The target was a DUF2690 domain-containing protein from Mycobacterium: MFATKFAAAAAAVTAMLAASTGVAHAEATAPVGFWTTGTGSEQLLVSQSGCSLANAAGVPTTSGPCAWNPTSRGGILTIMSSQTYRPAPVYFNVVWVNQSTITVEGDVFYRR

The starting antibody Fv, numbered sequentially along each chain, was: VH: EVQLVQSGAEVKKPGASVKVSCKASGYTFTERGMHWVRQAPGQGLEWIGYINVLLNEATYRRKFQGRVTMTADTSTSTVYMELSSLRSEDTAVYYCARQLPPLWPRGALAYWGQGTLVTVSS VL: DVQVTQSPSSLSASVGDRVTITCRSSQSLYNFILGNSLSWYLHKPGKAPQLLIYEASTRASGVPDRFSGSGSGTDFTLTISSLQPEDFATYYCQQGRYSPPTFGQGTKVEIK

Predicted starting complex, target first:
Amino acid sequence: MFATKFAAAAAAVTAMLAASTGVAHAEATAPVGFWTTGTGSEQLLVSQSGCSLANAAGVPTTSGPCAWNPTSRGGILTIMSSQTYRPAPVYFNVVWVNQSTITVEGDVFYRR
Amino acid sequence: EVQLVQSGAEVKKPGASVKVSCKASGYTFTERGMHWVRQAPGQGLEWIGYINVLLNEATYRRKFQGRVTMTADTSTSTVYMELSSLRSEDTAVYYCARQLPPLWPRGALAYWGQGTLVTVSS
Amino acid sequence: DVQVTQSPSSLSASVGDRVTITCRSSQSLYNFILGNSLSWYLHKPGKAPQLLIYEASTRASGVPDRFSGSGSGTDFTLTISSLQPEDFATYYCQQGRYSPPTFGQGTKVEIK
């Protein structure tokens, strides 16, 4: 279970939200917030209690525990489904562009 | 309509470099990344790498690391792939490709350029 | 790297025949959130590859309904229910769950 990683990521997120995003250090803040593509067709919610995805077809996805593993300008967002007897983590490479813009696997998401 | 138009065929000698262009239209260029895939004669398709167009930053398949460079020019909506230290086995058709708009069906390459034949011969 | 292996490598068929091609992955491509990250392509010499099926069973826009995909986990099938003259081509499966994305070796469908 990734509960300990989530707790650590939540603590890092709180501290970096109080400070500024645009960090020059090796660690970047978790992208807490509600994010959509430019057309609004894809939605990502990142919170301390979990993450939520919806696709371009408007099909909601389940919320699940998620964790953040920072890198120099972003990090790996991991979402762990609890719905299967053999859960498999899904990893998303996130890079901060600025306080209102990230890329997720190279696609641009805007904070809403 | 999404369109990807590539530069024309190239003939190169071993040890040279080649730079293939891919001009995109029909979408907001900086909002989606670009893949490169090649096919050598008699072989299957081979993924080369991916560029995050907004950030102009790329990830390459290990075997190409150190020989390939991908860049994006937002003023012309064009992505480039440069392959250096060419060998005869680099003879292939090179394609740029973009995945489906939703993040959801990852890895599905729905939009392809017409291909650029690069021939490496002495 | 995750291997995907197609069978057969080639086949001969007549217009109207039902054609099946299989793809086996060295690791499961199923994820509860993302589904099965397995795509099928049609490729003719001198033309770009054409996406036929994504997410194992979803037909891409504009693809005729004679093309269907099935399977989950490690074993997948592309079926052409009634082969047409334009369907003589090489077919590739491709996994997108693991980096790097990898393609099968191809299945050439030839006119008998």
């Amino acid at each position: 279970m990734f509960a300990t990683k989530f707790a650590a990521a939540a603590a890092a997120v709180t501290a970096m939200l109080a400070a500024s995003t645009g960090v020059a250090h090796a660690e970047a803040t978790a992208p807490v917030g509600f994010w959509t593509t430019g057309t609004g067709s894809e939605q990502l919610l990142v919170s301390q209690s979990g993450c939520s995805l919806a696709n371009a077809a408007g099909v909601p996805t389940t919320s699940g525990p998620c964790a953040w593993n920072p890198t120099s300008r972003g990090g790996i967002l991991t979402i762990m489904s609890s719905q299967t007897y053999r859960p498999a983590p899904v990893y998303f490479n996130v890079v901060w562009v600025n306080q209102s813009t990230i890329t997720v696997e190279g696609d641009v998401f805007y904070r809403r | 309509e999404v369109q990807l138009v590539q530069s024309g065929a190239e003939v190169k000698k071993p040890g040279a470099s080649v730079k293939v262009s891919c001009k995109a239209s029909g979408y907001t260029f900086t909002e989606r990344g670009m893949h490169w895939v090649r096919q050598a004669p008699g072989q299957g398709l081979e993924w080369i790498g991916y560029i995050n167009v907004l950030l102009n930053e790329a990830t390459y398949r290990r075997k190409f690391q150190g020989r390939v460079t991908m860049t994006a020019d937002t003023s012309t909506s064009t992505v480039y792939m440069e392959l250096s230290s060419l060998r005869s086995e680099d003879t292939a058709v090179y394609y740029c490709a973009r995945q489906l708009p939703p993040l959801w069906p990852r890895g599905a390459l729905a939009y392809w350029g017409q291909g650029t034949l690069v021939t490496v011969s002495s | 790297d995750v291997q995907v292996t197609q069978s057969p490598s080639s086949l001969s068929a007549s217009v109207g025949d039902r054609v099946t091609i299989t793809c086996r992955s060295s690791q499961s491509l199923y994820n509860f959130i993302l589904g099965n990250s397995l795509s099928w392509y049609l490729h003719k010499p001198g033309k770009a590859p054409q996406l036929l099926i994504y997410e194992a069973s979803t037909r891409a826009s504009g693809v005729p309904d004679r093309f269907s995909g099935s399977g989950s986990g490690t074993d997948f099938t592309l079926t052409i229910s009634s082969l047409q003259p334009e369907d003589f081509a090489t077919y590739y499966c491709q996994q997108g769950r693991y980096s790097p994305p990898t393609f099968g070796q191809g299945t050439k469908v030839e006119i008998k």

All structures were computed, not measured, so every binding effect is a prediction.

## Candidate 1

Here heavy W104→T was examined, and predicted binding was diminished. The CDR-H3 tryptophan had only grazed target E42, and the variant could not be placed reliably, so contacts did not explain the loss.

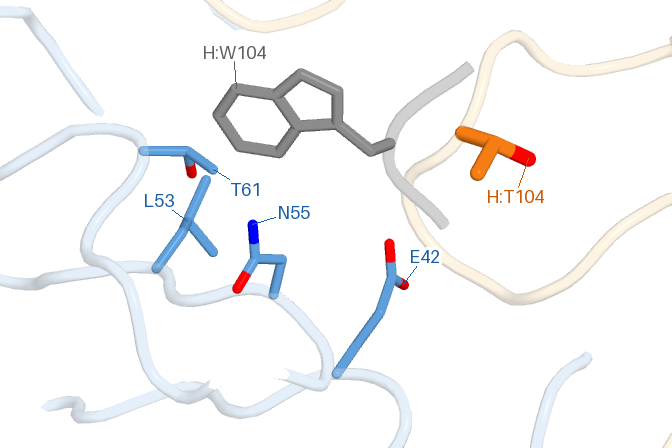
Heavy W104→T is shown with the old side chain gray, the new one orange, and target E42, L53, N55 and T61 blue. These views use one predicted model apiece and draw its polar contacts as dashes; only those that persist from model to model count as bonds in the text.

## Candidate 2

By the model's reckoning, the variant with heavy W104→V and light L34→F was a weaker binder than the parent sequence. Light L34 had rested against target V90, while heavy W104 made little contact. No dependable structure emerged, and neither substitution could be blamed alone.

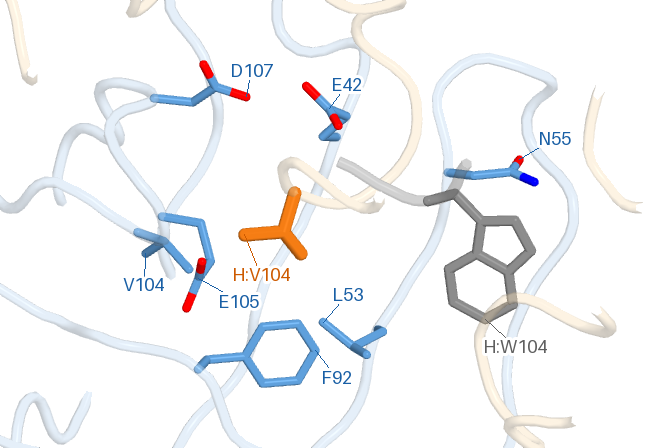
Heavy W104→V is laid onto the parent pose near target E42, F92, E105 and D107.

## Candidate 3

When heavy R32→G was applied, predicted binding went down sharply. This CDR-H1 arginine had formed salt bridges with target E42 and D107. The new geometry was uncertain, but glycine has no side chain to pair with either acid and may also have loosened the loop.

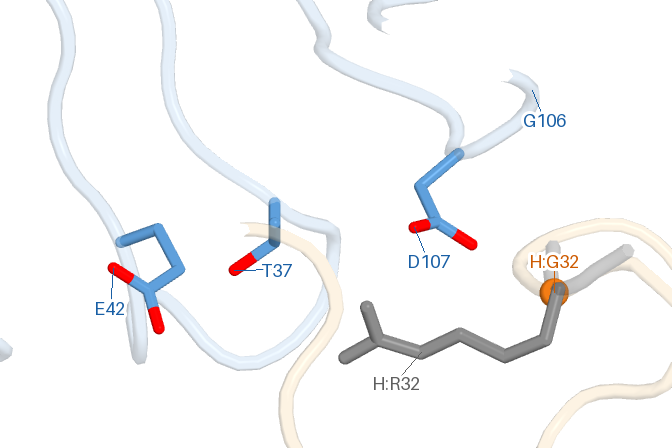
Heavy R32→G is shown beside target T37, E42, G106 and D107.

## Candidate 4

Where heavy R32→N was made, computed affinity fell. Asparagine can form hydrogen bonds, but it is short and neutral. Although its contacts were unresolved, it could not have replaced the salt bridges to target E42 and D107.

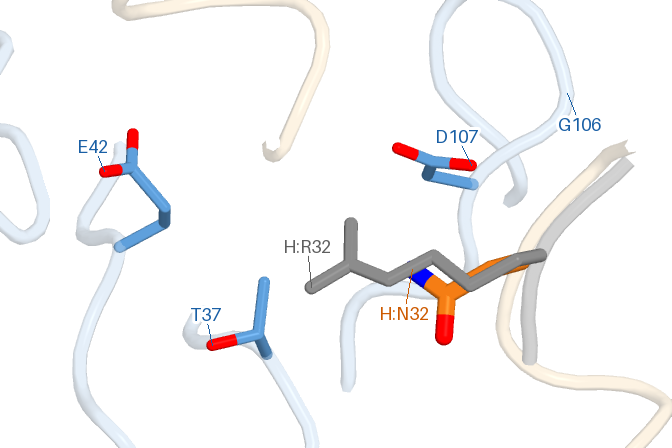
Heavy R32→N appears with target T37, E42, G106 and D107.

## Candidate 5

Heavy R32→K was examined next, and it diminished modelled binding. Keeping the positive charge was therefore not enough. The lysine could not be positioned with confidence, but the series suggested that target E42 and D107 favored arginine's reach and broad, hydrogen-bonding guanidinium group.

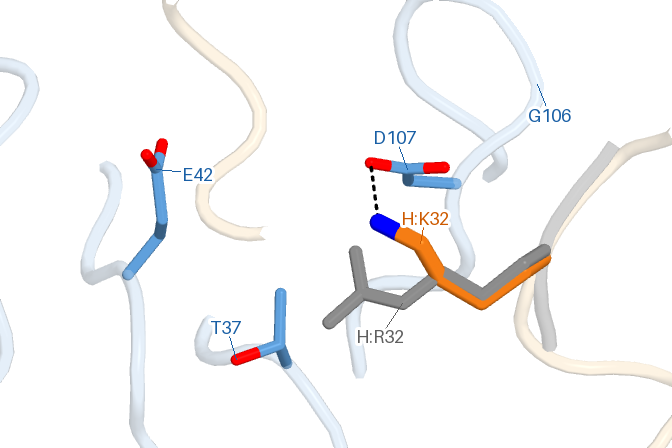
Heavy R32→K is drawn near target T37, E42, G106 and D107.

## Candidate 6

The model judged the heavy W104→S variant a weaker binder than the parent sequence. No reliable pose was obtained, and tryptophan's marginal contact with target E42 explained little. Since threonine had also done worse, the large ring may have supported the shape of CDR-H3.

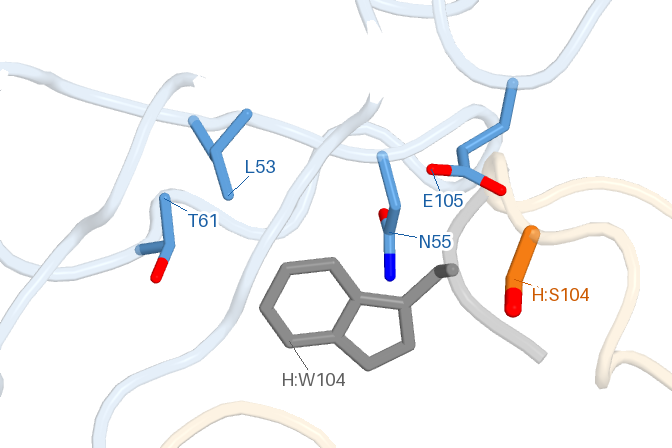
Heavy W104→S is overlaid on the parent pose with target L53, N55, T61 and E105.

## Candidate 7

With heavy L103→E applied, expected binding dropped steeply. The leucine had packed against target E42, F92 and F109, with its backbone hydrogen-bonded to that same glutamate. The variant's placement was unclear, but a negative charge probably suited neither the aromatic surface nor the neighboring acid.

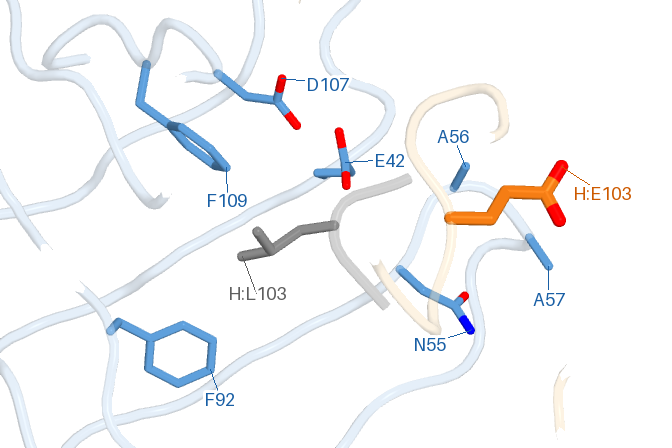
Heavy L103→E is laid onto the parent pose near target E42, F92, D107 and F109.

## Candidate 8

Where heavy P102→L and heavy R106→K were made together, predicted affinity declined. The proline had only brushed target E42, whereas the arginine had hydrogen-bonded to the backbone of target Y91 and formed a salt bridge with target E105. Weaker polar contacts or a less rigid CDR-H3 were both plausible, with no trustworthy structure to decide between them.

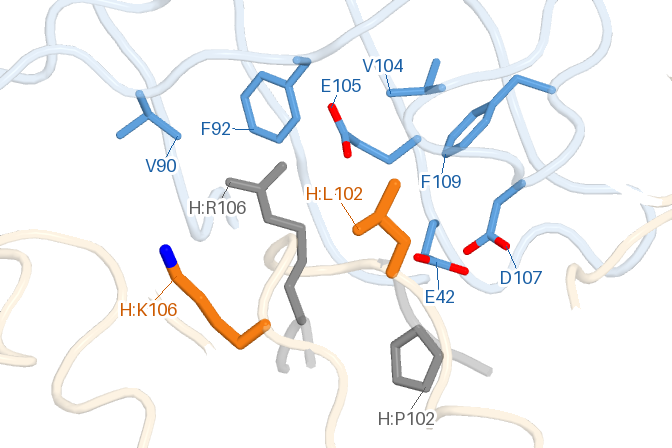
Heavy P102→L and R106→K appear with target E42, F92, E105 and F109.

## Candidate 9

Here heavy E31→K and light L34→I were examined, and computed binding was reduced. Heavy E31 had packed against target V108 and Y110, hydrogen-bonding to the former backbone to backbone and also to the latter. Light L34 had lain against target V90. Either charge reversal or altered branching could have disturbed these contacts, but the variant's pose remained uncertain.

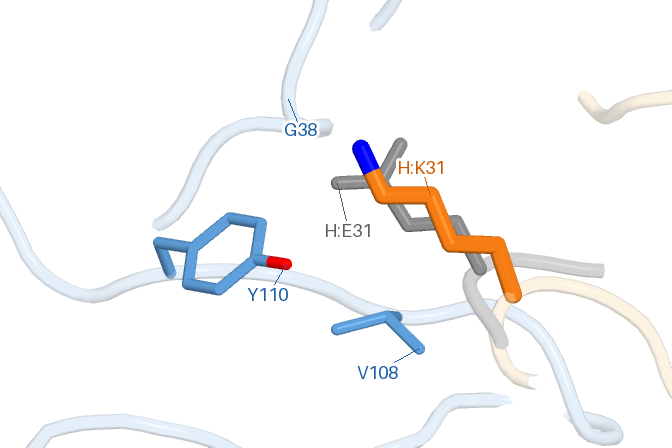
Heavy E31→K is shown beside target G38, V108 and Y110.

## Candidate 10

By the model's reckoning, the heavy P101→L variant was a far stronger binder than the parent sequence, which it replaced. The proline had scarcely reached target E42, and the leucine made no steady target contact, so the benefit was probably indirect: removing proline's backbone constraint may have let CDR-H3 settle differently.

Heavy P102 gained packing against target T37, heavy L103 a backbone hydrogen bond to target D107, and heavy R106 a salt bridge with target E42. Heavy R32 lost its own bridge to that glutamate, while light N31 and F32 lost packing against target V90 and Q83, respectively.

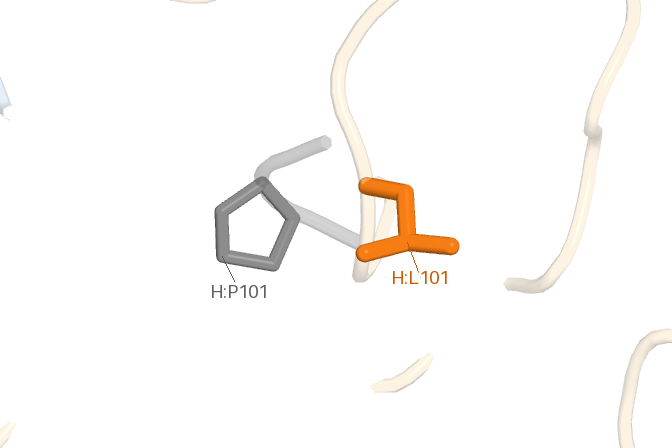
Heavy P101→L is shown with no target residue close enough to draw.

## Candidate 11

When heavy R32→K and heavy R106→N were applied, predicted binding went far down. In the parent sequence these arginines had formed salt bridges with target D107 and E42, respectively. The new contacts could not be established. Lysine had already been unfavorable alone in the earlier background, and removing the charge at heavy 106 plausibly added to the cost.

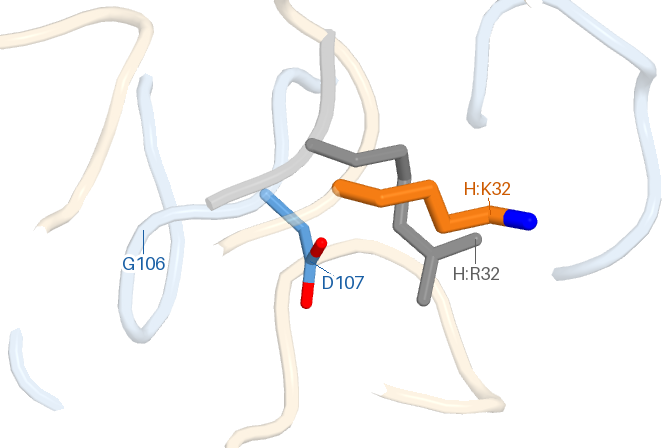
Heavy R32→K is overlaid on the parent pose beside target G106 and D107.

## Candidate 12

Where heavy Q99→K was made, modelled affinity climbed, and the substitution was carried forward. The CDR-H3 glutamine had made no persistent target contact, but lysine formed a salt bridge with target D107, a likely source of the gain.

The pose also shifted. The heavy G33 backbone gained hydrogen bonds to target D107 and the backbone of target G106, and heavy N52 packed against target T103. Hydrogen bonds from heavy Y50 to the target E105 backbone and from the heavy L103 backbone to target D107 were lost, as was packing of heavy W104 against target E105.

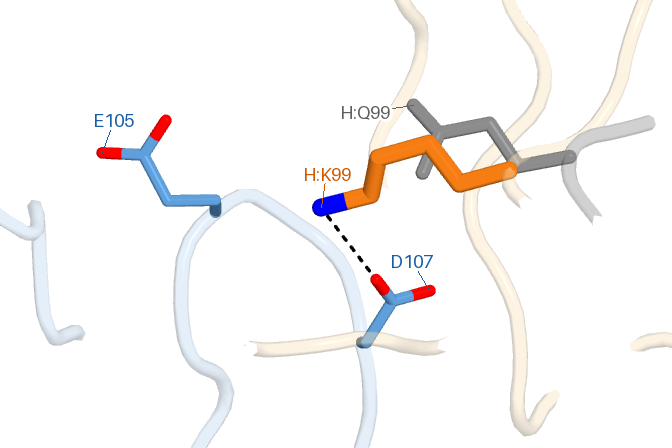
Heavy Q99→K is drawn with target E105 and D107.

## Candidate 13

Heavy L103→D and light I33→L were examined together, and predicted binding was greatly diminished. Heavy L103 had contacted target E42 and a hydrophobic patch of target L44, L53, F92, V104 and F109, whereas aspartate only skimmed target F92 and D107. The light-chain leucine kept target T62 and I79, exchanging target S63 and G64 for L53. Burying an acid is costly, so the aspartate was the likelier cause, in line with heavy L103→E, though it was not tested alone.

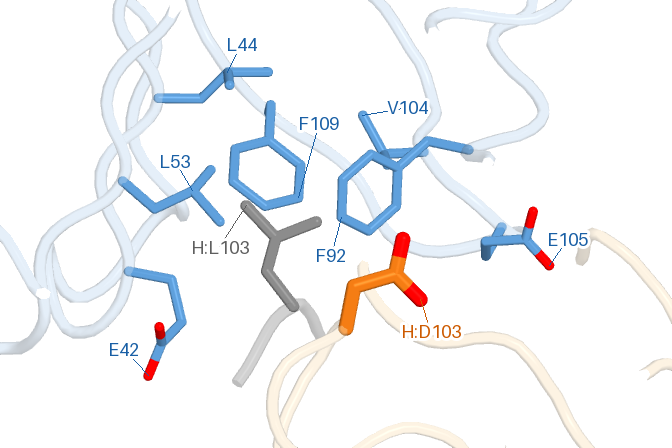
Heavy L103→D appears among target E42, L44, L53, F92, V104 and F109.

## Candidate 14

The model rated the variant with heavy P102→K and light I33→T a weaker binder than the parent sequence. The proline had sat against target T37, D107 and F109, while lysine hardly met even target E42. Threonine retained target T62, G64 and I79 but lost target S63. Heavy W104 gained packing against target V90 and F92 but lost its backbone hydrogen bond to target E42. Poorer nonpolar fit at either substituted position may have outweighed the gains.

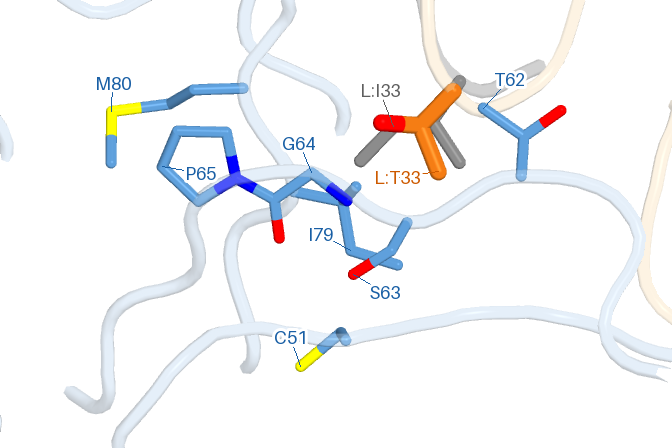
Light I33→T is shown near target T62, S63, G64 and I79.

## Candidate 15

With heavy G33→A and light N31→T applied, expected binding went up, and both joined the parent sequence. Alanine kept the backbone hydrogen bonds to target G106 and D107 and added packing against that glycine. In CDR-L1, threonine gave up asparagine's hydrogen bonds to the backbone of target I79 and A88, but packed against target P89 as well as V90.

Nearby, light Y30 and I33 gained packing against target A88 and V90, respectively, and light F32 formed a backbone-to-backbone hydrogen bond with target A88. Some packing was lost, including that of heavy Y50 against target G106. A closer local fit may have helped, but neither substitution could be credited alone.

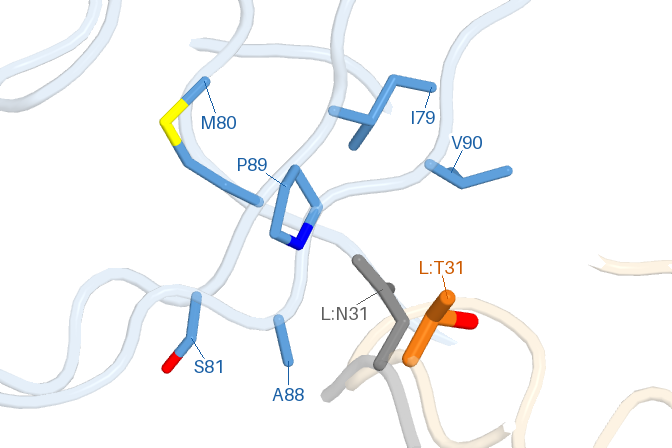
Light N31→T is drawn beside target I79, A88, P89 and V90.

## Candidate 16

Where heavy Y50→W and light Y30→F were made, predicted affinity was roughly preserved, and the parent sequence stayed unchanged. The CDR-H2 tryptophan kept contact with target E105 and added G106, while phenylalanine kept target A88 and added R86. The extra contacts from these aromatic exchanges brought no clear net benefit.

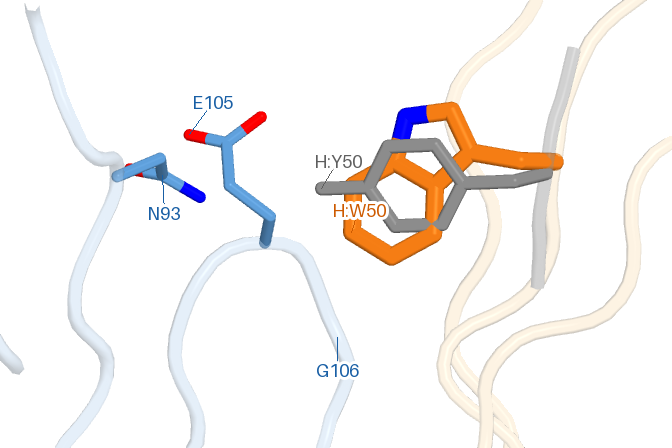
Heavy Y50→W appears with target N93, E105 and G106.

## Final design

The best design carried heavy G33→A, Q99→K and P101→L with light N31→T, and was predicted to bind far better than the start, through a confidently modelled interface: VH: EVQLVQSGAEVKKPGASVKVSCKASGYTFTERAMHWVRQAPGQGLEWIGYINVLLNEATYRRKFQGRVTMTADTSTSTVYMELSSLRSEDTAVYYCARKLLPLWPRGALAYWGQGTLVTVSS VL: DVQVTQSPSSLSASVGDRVTITCRSSQSLYTFILGNSLSWYLHKPGKAPQLLIYEASTRASGVPDRFSGSGSGTDFTLTISSLQPEDFATYYCQQGRYSPPTFGQGTKVEIK

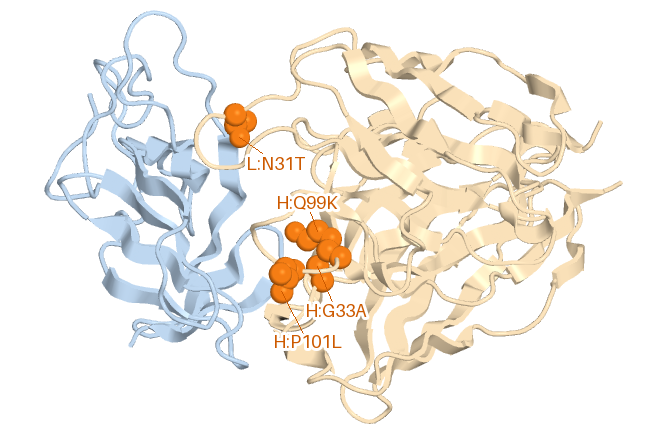
The whole complex is shown with the target pale blue, the binder pale orange, and side chains that differ from the start as orange spheres.

## What the predictions favored

The predictions favored positive side chains facing the acidic target residues E42, E105 and D107. Arginine was preferred at heavy 32 and lysine at heavy 99, both ultimately pairing with target D107. Heavy R106 also seemed worth keeping, although it was changed only alongside other substitutions.

Hydrophobic contact centered on heavy L103 against target L53, F92, V104 and F109, and on light I33 and L34 around target I79, V90 and F92. Heavy E31 and A33 supplied backbone hydrogen bonds along target G106 to V108, and the compact heavy A33 and light T31 were favored as a pair. Heavy L54 and L55 against target valines, and heavy E57 against target R73, persisted but were never varied.

In CDR-H3, leucine was favored over proline at heavy 101, tryptophan over small residues at heavy 104, and, less certainly, proline at heavy 102. Sparse target contact did not make a position safe to change. The clearest things to avoid were an acid at heavy 103 and the loss of arginine at heavy 32, especially to glycine.